Designing an antibody Fv against a Rieske domain protein

Our target was a Rieske 2Fe-2S domain-containing protein from Gemmatimonadota, possibly one domain of the full protein.

Here is its sequence: MSDFHDVAAIADVAEGEMLAVALANGASVCVFNHRGVIGAVGNLCTHAEFLISDGVLHGDGTLECLWHGARFDCRTGAVRRHPAELPLPVYEVRTQAGRVLVGPRHTSPAPSGP

And here is the starting Fv: VH: QVQLQQSDAELVKPGASVKISCKASGYTFTFSRIHWAKQKPEQGLEWIGYIDSILDLIKYNEKFKGKATLTADKSSSTAYMQLNSLTSEDSAVYFCKRKLLKHWGQGTTLTVSS VL: DIQMTQSPASLSVSVGETVTITCRASENIDNMLAWYQQKQGKSPQLLVYAADTLVDGVPSRFSGSGSGTQYSLKINSLQSEDFGSYYCQHYDRFPLTFGGGTRLEIK

The predicted pose of the binder on its target:
């Protein structure tokens, strides 16, 4: 069984853009393009009222939520600025035949070091 | 390119209803929430509400509950706002917009004449 | 609901002058404030968000400032394309609310 969902064309997510997509399980996911790397994170900044995809993807790879300027690392979901308290869930991404496929949530128990 | 194309201007009688459309192109409709706003001449803007086609959520400004009904048709990439029981106070330009702060439609002028 | 009081309601100014538009919130909105420009017959366009962050492509003669309940948009060395209407809007919580607008006209 494939746990990957075809959610967008690669052309839908230009450098610096963010999209809201839904997975078959109902999860709201933000798909982004940072410096040619397409990634995916959970799309809820706080409760359901504010979306990561409505915010800003900065050149340094931080996702900024418009709500009080919370920031997250786009690749790891790690908190970079308050009021964010919990990291964003991060999803696997593959690109295939011009399409963006979003896969399972990462289940890594600890941050990777260099 | 992202475009929100709204339906043509309407001239209607008091007591009638009207349904304003907002057709999205240049992106996949479900990628963003659609917000609606009212602009009266000389009085500025009021936020009416949003529809989120991924989370199946609708949020209204309390001032517009009962006046406005927001719907969407995913298959036609079109958001709709119905306004009921029209009075002269409903004469305004109505905008749809993509996302919280940006990407506005061209506006639909509604004139309710007694 | 948070009320946004915007002033002045209108200004007549000449090209090259400096303009300041102010917006006061009825409650602390913690810099969750946007500024829009609207040309006659057109849709609003976002200039500034987070009180002081310029949207890419907006000329540097625009600047936003403020905190708490008091916010300003400043236009230095005004250009002919800057005439039109300006609105502030908070997005600290729902419902979103706008200031009453400022119409900027050629003197």
């Amino acid at each position: 069984m494939s746990d990957f969902h075809d959610v967008a064309a690669i052309a839908d997510v230009a450098e610096g853009e963010m999209l809201a997509v839904a997975l078959a399980n109902g999860a709201s996911v933000c798909v982004f393009n940072h410096r040619g790397v397409i990634g995916a994170v959970g799309n809820l900044c706080t409760h359901a009222e504010f979306l990561i995809s409505d915010g800003v993807l900065h050149g340094d790879g931080t996702l900024e939520c418009l709500w009080h300027g919370a920031r997250f690392d786009c690749r790891t979901g790690a908190v970079r600025r308050h009021p964010a308290e919990l990291p964003l869930p991060v999803y696997e991404v593959r690109t295939q035949a011009g399409r963006v496929l979003v896969g399972p949530r990462h289940t890594s128990p600890a941050p990777s070091g260099p | 390119q992202v475009q929100l194309q709204q339906s043509d201007a309407e001239l209607v009688k008091p007591g009638a209803s009207v349904k304003i459309s907002c057709k999205a192109s240049g992106y996949t409709f479900t990628f963003s929430r659609i917000h609606w706003a009212k602009q009266k001449p000389e009085q500025g803007l009021e936020w009416i509400g949003y529809i989120d086609s991924i989370l199946d959520l609708i949020k209204y400004n309390e001032k517009f509950k009962g006046k406005a009904t927001l719907t969407a048709d995913k298959s036609s990439s079109t958001a709709y706002m119905q306004l009921n029981s029209l009075t002269s106070e409903d004469s305004a330009v109505y905008f749809c917009k993509r996302k919280l702060l940006k990407h506005w439609g061209q506006g639909t002028t509604l004139t309710v004449s007694s | 609901d948070i009320q946004m009081t915007q002033s002045p309601a209108s200004l007549s100014v000449s090209v090259g002058e400096t303009v300041t538009i102010t917006c006061r919130a009825s409650e602390n909105i913690d810099n969750m404030l946007a500024w829009y420009q609207q040309k006659q017959g057109k849709s609003p366009q976002l200039l500034v968000y987070a009180a002081d962050t310029l949207v890419d492509g907006v000329p540097s003669r625009f600047s936003g400032s403020g905190s708490g309940t008091q916010y300003s948009l400043k236009i230095n060395s005004l250009q002919s394309e800057d005439f039109g209407s300006y609105y502030c809007q908070h997005y600290d919580r729902f419902p979103l609310t706008f200031g009453g607008g400022t119409r900027l006209e050629i003197k």

The site took in a strand around target Ala20 and Val21, the stretch from Glu49 to Val56, and a loop bearing Leu66 and His68. Binder residues carry a VH or VL label, and numbering runs sequentially along each chain. Nothing was measured experimentally; all structures and binding effects were computational predictions.

We began with VH R33S and VL Y49K, whose complex was likely about as tight as the starting one. VH Arg33 had hydrogen-bonded to the backbone of target Ala48 and Glu49 and leaned on Leu51; the serine bonded to Asp54 instead. VL Lys49 lost the tyrosine's contacts with target Val56 and Leu66. The pose shifted, and new VH contacts with target Phe50 and Leu51 perhaps offset the losses. The starting design stayed.

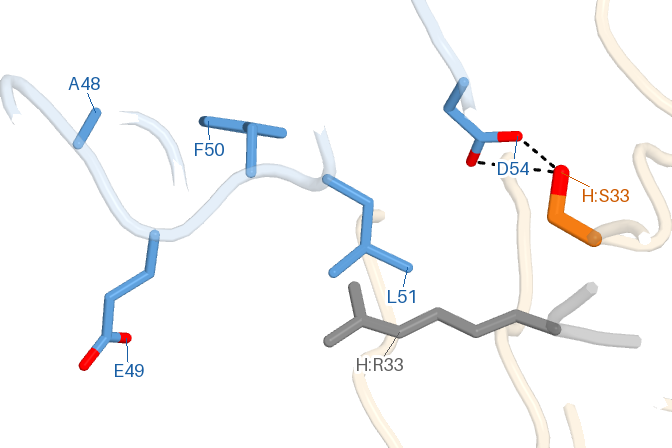
VH R33S near target Glu49, Leu51 and Asp54, with old side chains gray, new ones orange and target residues blue in the close-ups. In every panel, a dashed line is a polar contact in that particular model; the text counts only contacts that most of the models share.

According to the structural model, VL D30I with VL Y49S decreased binding. VL Asp30 had hydrogen-bonded to target His68, which an isoleucine side chain cannot do, and serine offered little to replace the ring of VL Tyr49. The mutant could not be placed reliably, so these explanations remained inferences.

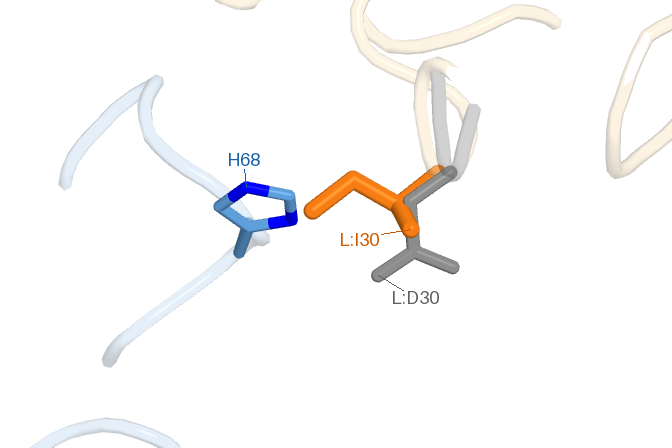
VL D30I, laid onto the earlier pose, beside target His68.

VH I54W with VH L55W was predicted to weaken binding. VH Ile54 had rested against target Val21 and Ala22, while VH Leu55 grazed Ser28. Neighbouring tryptophans may have been too bulky there, though no trustworthy pose emerged to show it.

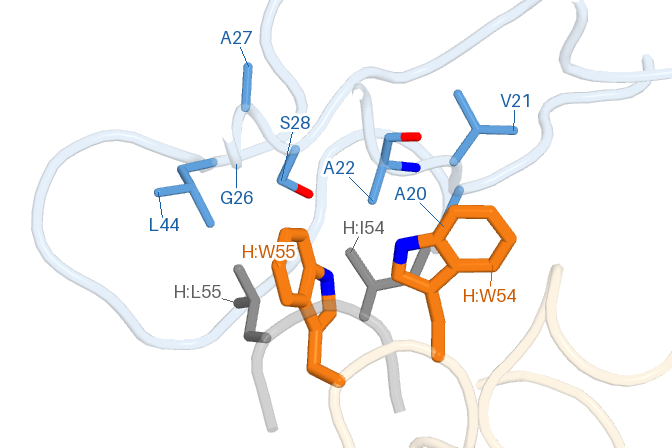
VH I54W and L55W near target Ala20, Val21, Ala22 and Ser28.

The complex bearing VH F31W and VH L55S was likely looser than the starting one. VH Phe31 had nestled among target Ala8, Asp12, Leu19 and Val21, its backbone bonded to that of Ala20. A larger ring might have disturbed that fit, but the placement was uncertain and VH Leu55 had changed too.

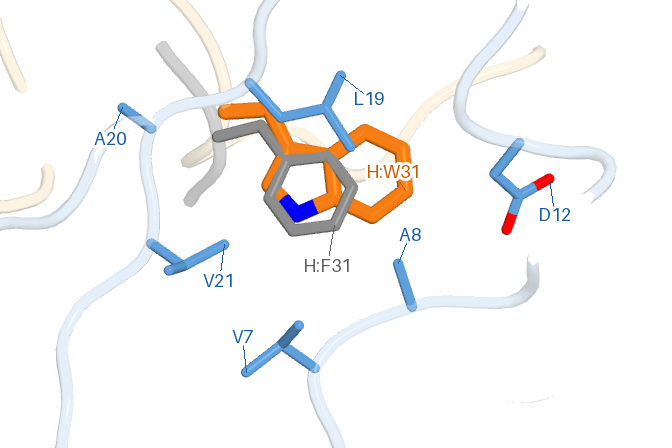
VH F31W with target Ala8, Asp12, Leu19 and Val21.

In the model, VL T53N with VL D92E increased binding. VL Asn53 brushed target Glu64, where threonine had made no lasting contact. VL Glu92 kept the backbone hydrogen bond to target Trp67 but lost the aspartate's bond to His68. Those contacts hardly explained the gain, but this became the best design so far.

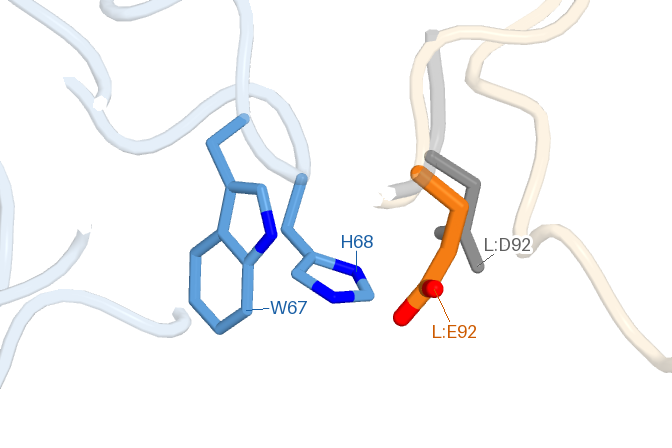
VL D92E beside target Trp67 and His68.

VH S32G with VL M32S greatly strengthened predicted binding. VL Met32 had pressed against target Trp67 and His68, whereas serine only skimmed Leu66 and His68. VH position 32 made no stable contact either way, yet its surroundings rearranged: VH Phe31 left target Ala8, Asp12 and Leu19, VH Phe29 reached Asp6 and Val7, and VH Ile54 gained Ala20. Less bulk or a more flexible loop may have let the Fv settle better. Both substitutions were carried forward.

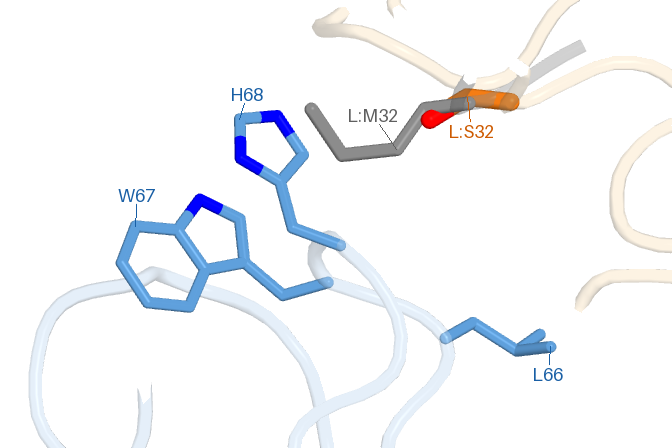
VL M32S beside target Leu66, Trp67 and His68.

With VH Y50N and VL Y49V, the complex was likely much looser than with the best design so far. VL Tyr49 had lain against target Val56, while VH Tyr50 had no persistent partner. Removing both rings might have cost contact surface and internal support, but the model offered no dependable arrangement.

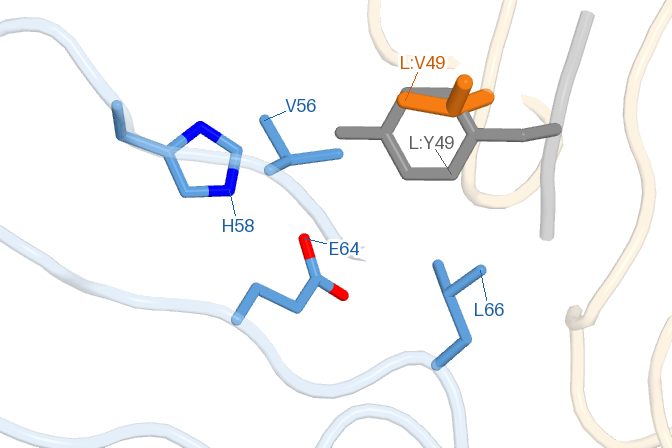
VL Y49V near target Val56, His58, Glu64 and Leu66.

According to the model, VH R33Y with VL E92L sharply decreased binding, and left the pose in doubt. VH Arg33 had bonded to the backbone of target Glu49, and VL Glu92 by now hydrogen-bonded to His68. Leucine cannot make that bond, and a rigid tyrosine may have suited the arginine's place poorly.

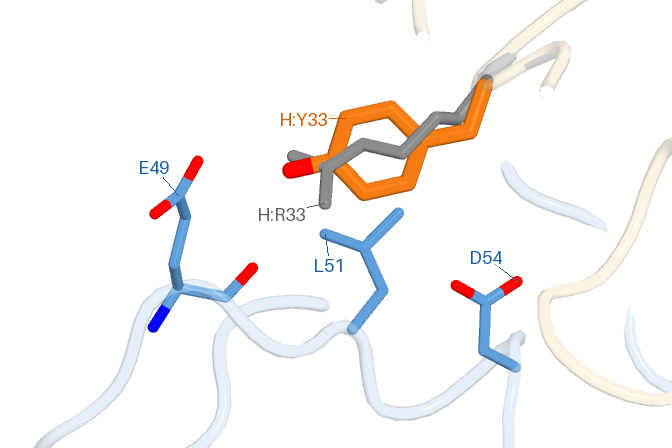
VH R33Y, laid onto the earlier pose, near target Glu49, Leu51 and Asp54.

VH F29I with VH L55H was expected to weaken binding. VH Ile29 gave up the phenylalanine's contacts with target Asp6 and Val7 and merely grazed Asp12. VH His55 still met target Ser28, though with a more polar side chain than leucine. Either change could have been responsible.

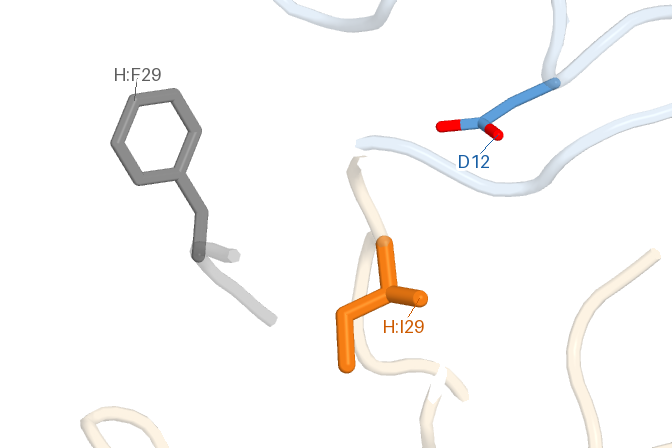
VH F29I near target Asp12, with the old binder laid onto the new pose.

The complex carrying VH K99G and VL N31K was likely looser than with the best design so far. VH Lys99 had hydrogen-bonded to the backbone of target Met18 and Ser53, a good use of an amine on a long tether. Glycine only brushed Asp54. Since VL position 31 engaged the target in neither form, losing VH Lys99 seemed the likelier cause.

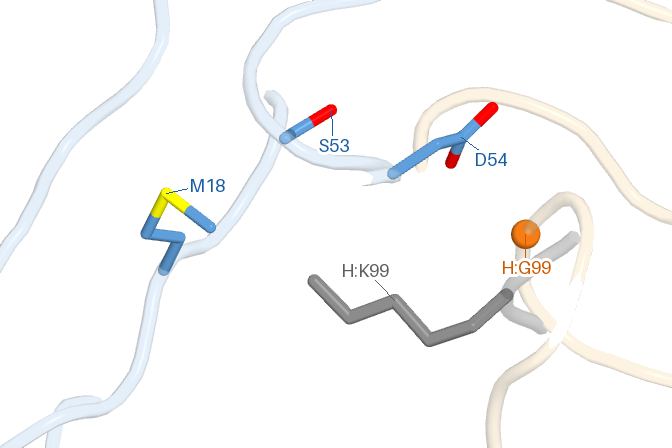
VH K99G near target Met18, Ser53 and Asp54.

The model had VH R98L with VL Y91K decreasing binding. VH Leu98 lost the arginine's faint contacts with target Met18 and Asp54, and VL Lys91 met Phe50 where the tyrosine had met Leu66. Despite gains elsewhere, VH Lys99 lost its bond to target Ser53. A charge beside these hydrophobic target residues may have been a poor trade for a ring.

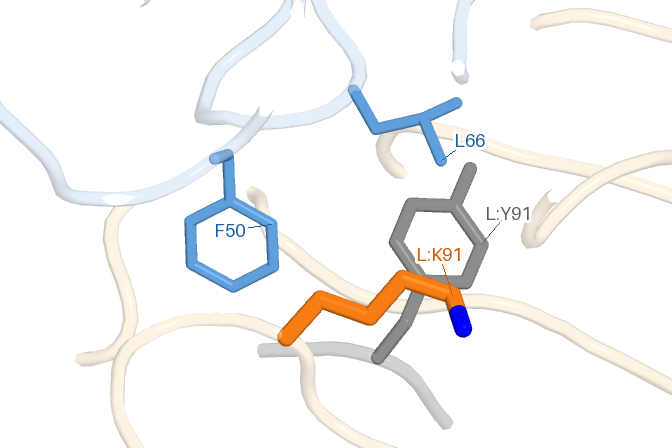
VL Y91K with target Phe50 and Leu66.

VH F29S with VL E92D left predicted binding essentially unchanged. VH Ser29 retained only a slight contact with target Val7, VL Asp92 still bonded to His68, and VL Phe94 gained Phe50. So the ring at VH position 29 looked dispensable, and either acid seemed workable at VL position 92. The mutant was not adopted.

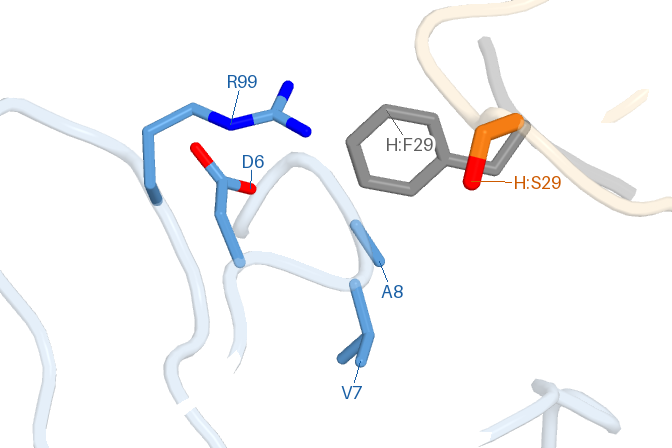
VH F29S near target Asp6, Val7, Ala8 and Arg99.

With VH I54L and VH L100I, the complex was likely far looser than with the best design so far. VH Ile54 had covered target Ala20, Val21, Ala22 and Ser28, but leucine kept only Ala22. VH Ile100 held target Phe50 and Leu66 but lost Asp54, and VH Phe29 and Leu55 lost contacts too. These substitutions merely moved a branch point, which suggested that shape mattered beyond hydrophobicity.

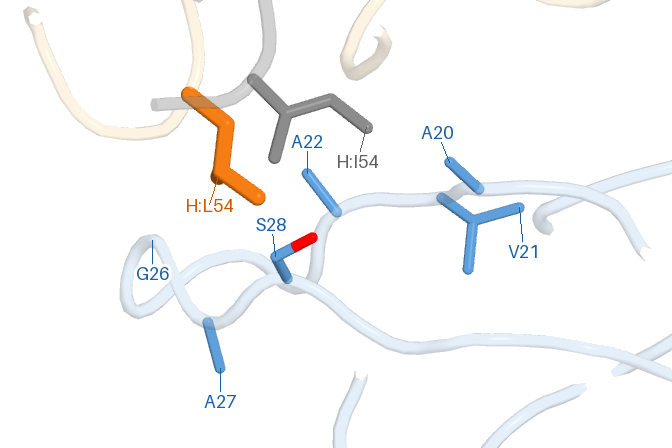
VH I54L near target Ala20, Val21, Ala22 and Ser28.

According to the structural model, VH R33I with VH H103K greatly decreased binding. Isoleucine could not reproduce the side-chain bond from VH Arg33 to the backbone of target Glu49, while VH His103 had only skirted Glu17. Serine had been tolerated at VH position 33, so lost hydrogen bonding was plausible, though the mutant's pose was unreliable.

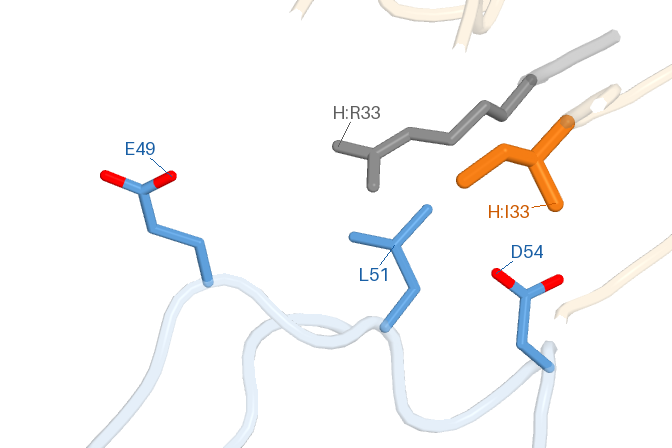
VH R33I near target Glu49, Leu51 and Asp54.

VL D52S with VL R93E was predicted to strengthen binding. Neither position held a lasting target contact before or after, and VH Phe29 actually let go of target Asp6 and Val7. The contacts did not explain this result; altered charge or loop shape was possible. This became the best design so far.

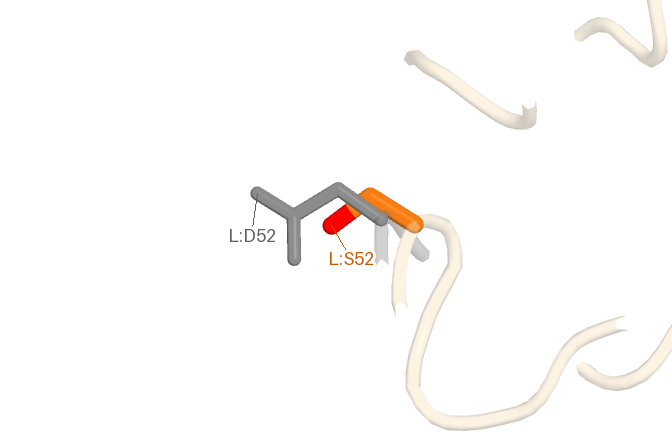
VL D52S, with no target residue close enough to be drawn.

The complex bearing VH D52E and VH K99V was likely much looser than with the best design so far. VH Asp52 had lain only lightly against target Leu51. Valine, like glycine earlier, lacked the amine with which VH Lys99 bonded to target Met18 and Ser53. That was a plausible cause, although no convincing pose was found.

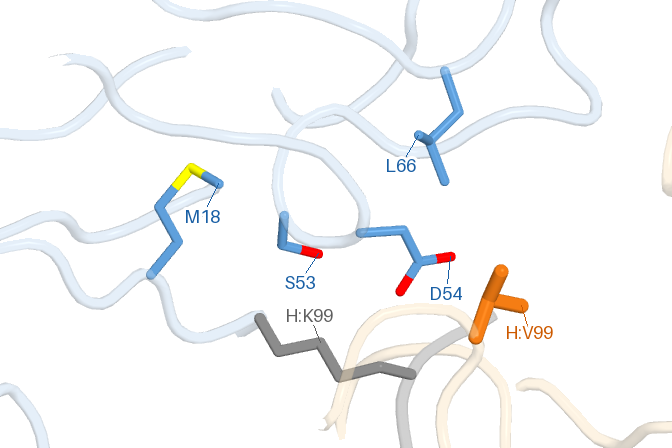
VH K99V, laid onto the earlier pose, near target Met18, Ser53, Asp54 and Leu66.

In the model, VH G26D with VH L55I strongly decreased binding. VH Gly26 had sat near target Asp12, and the new aspartate made no contact, perhaps through repulsion between like charges. VH Ile55 exchanged the leucine's firm contact with target Ser28 for glancing ones with Gly26, Ser28 and Ala48. VH Arg33 regained its bond to target Ala48, apparently without compensating.

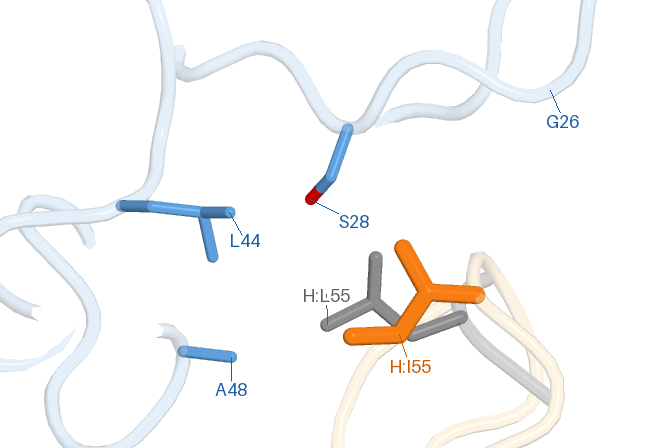
VH L55I near target Gly26, Ser28, Leu44 and Ala48.

The best design overall therefore carried VH S32G and VL M32S, D52S, T53N, D92E and R93E. It had a confidently modelled interface and was predicted to bind far better than the start.

Here is its sequence: VH: QVQLQQSDAELVKPGASVKISCKASGYTFTFGRIHWAKQKPEQGLEWIGYIDSILDLIKYNEKFKGKATLTADKSSSTAYMQLNSLTSEDSAVYFCKRKLLKHWGQGTTLTVSS VL: DIQMTQSPASLSVSVGETVTITCRASENIDNSLAWYQQKQGKSPQLLVYAASNLVDGVPSRFSGSGSGTQYSLKINSLQSEDFGSYYCQHYEEFPLTFGGGTRLEIK

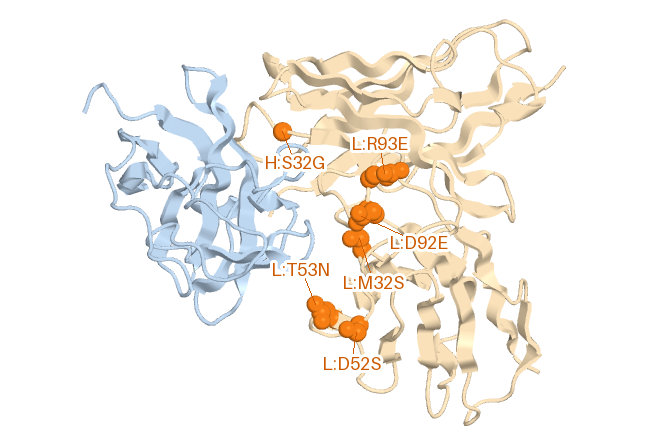
The whole final complex, with the target pale blue, the binder pale orange and side chains differing from the start as orange spheres.

So what did this target want? Substitutions came in pairs, so lessons about single positions remained inferences. The predictions favored well-fitted hydrophobic side chains: VH Ile54 over target Ala20 to Ala22, VH Leu55 beside Ser28, and VH Leu100, VH Leu101 and VL Tyr91 around Leu66, with VL Tyr49 against Val56 and bonded to Glu64. They favored hydrogen-bond donors for the target's backbone, VH Lys99 at Met18 and Ser53 and VH Arg33 at Glu49, whose side chain also formed a salt bridge with VH Lys59. Near target His68 they favored acids at VL positions 30 and 92, and the largest gain came with small residues at position 32 of both chains.

The things to avoid, by these predictions, were nonpolar replacements for those donors and acids, extra bulk or altered branching at VH positions 54 and 55, altered branching at VH position 100, lysine at VL position 91, and an added acid near target Asp12.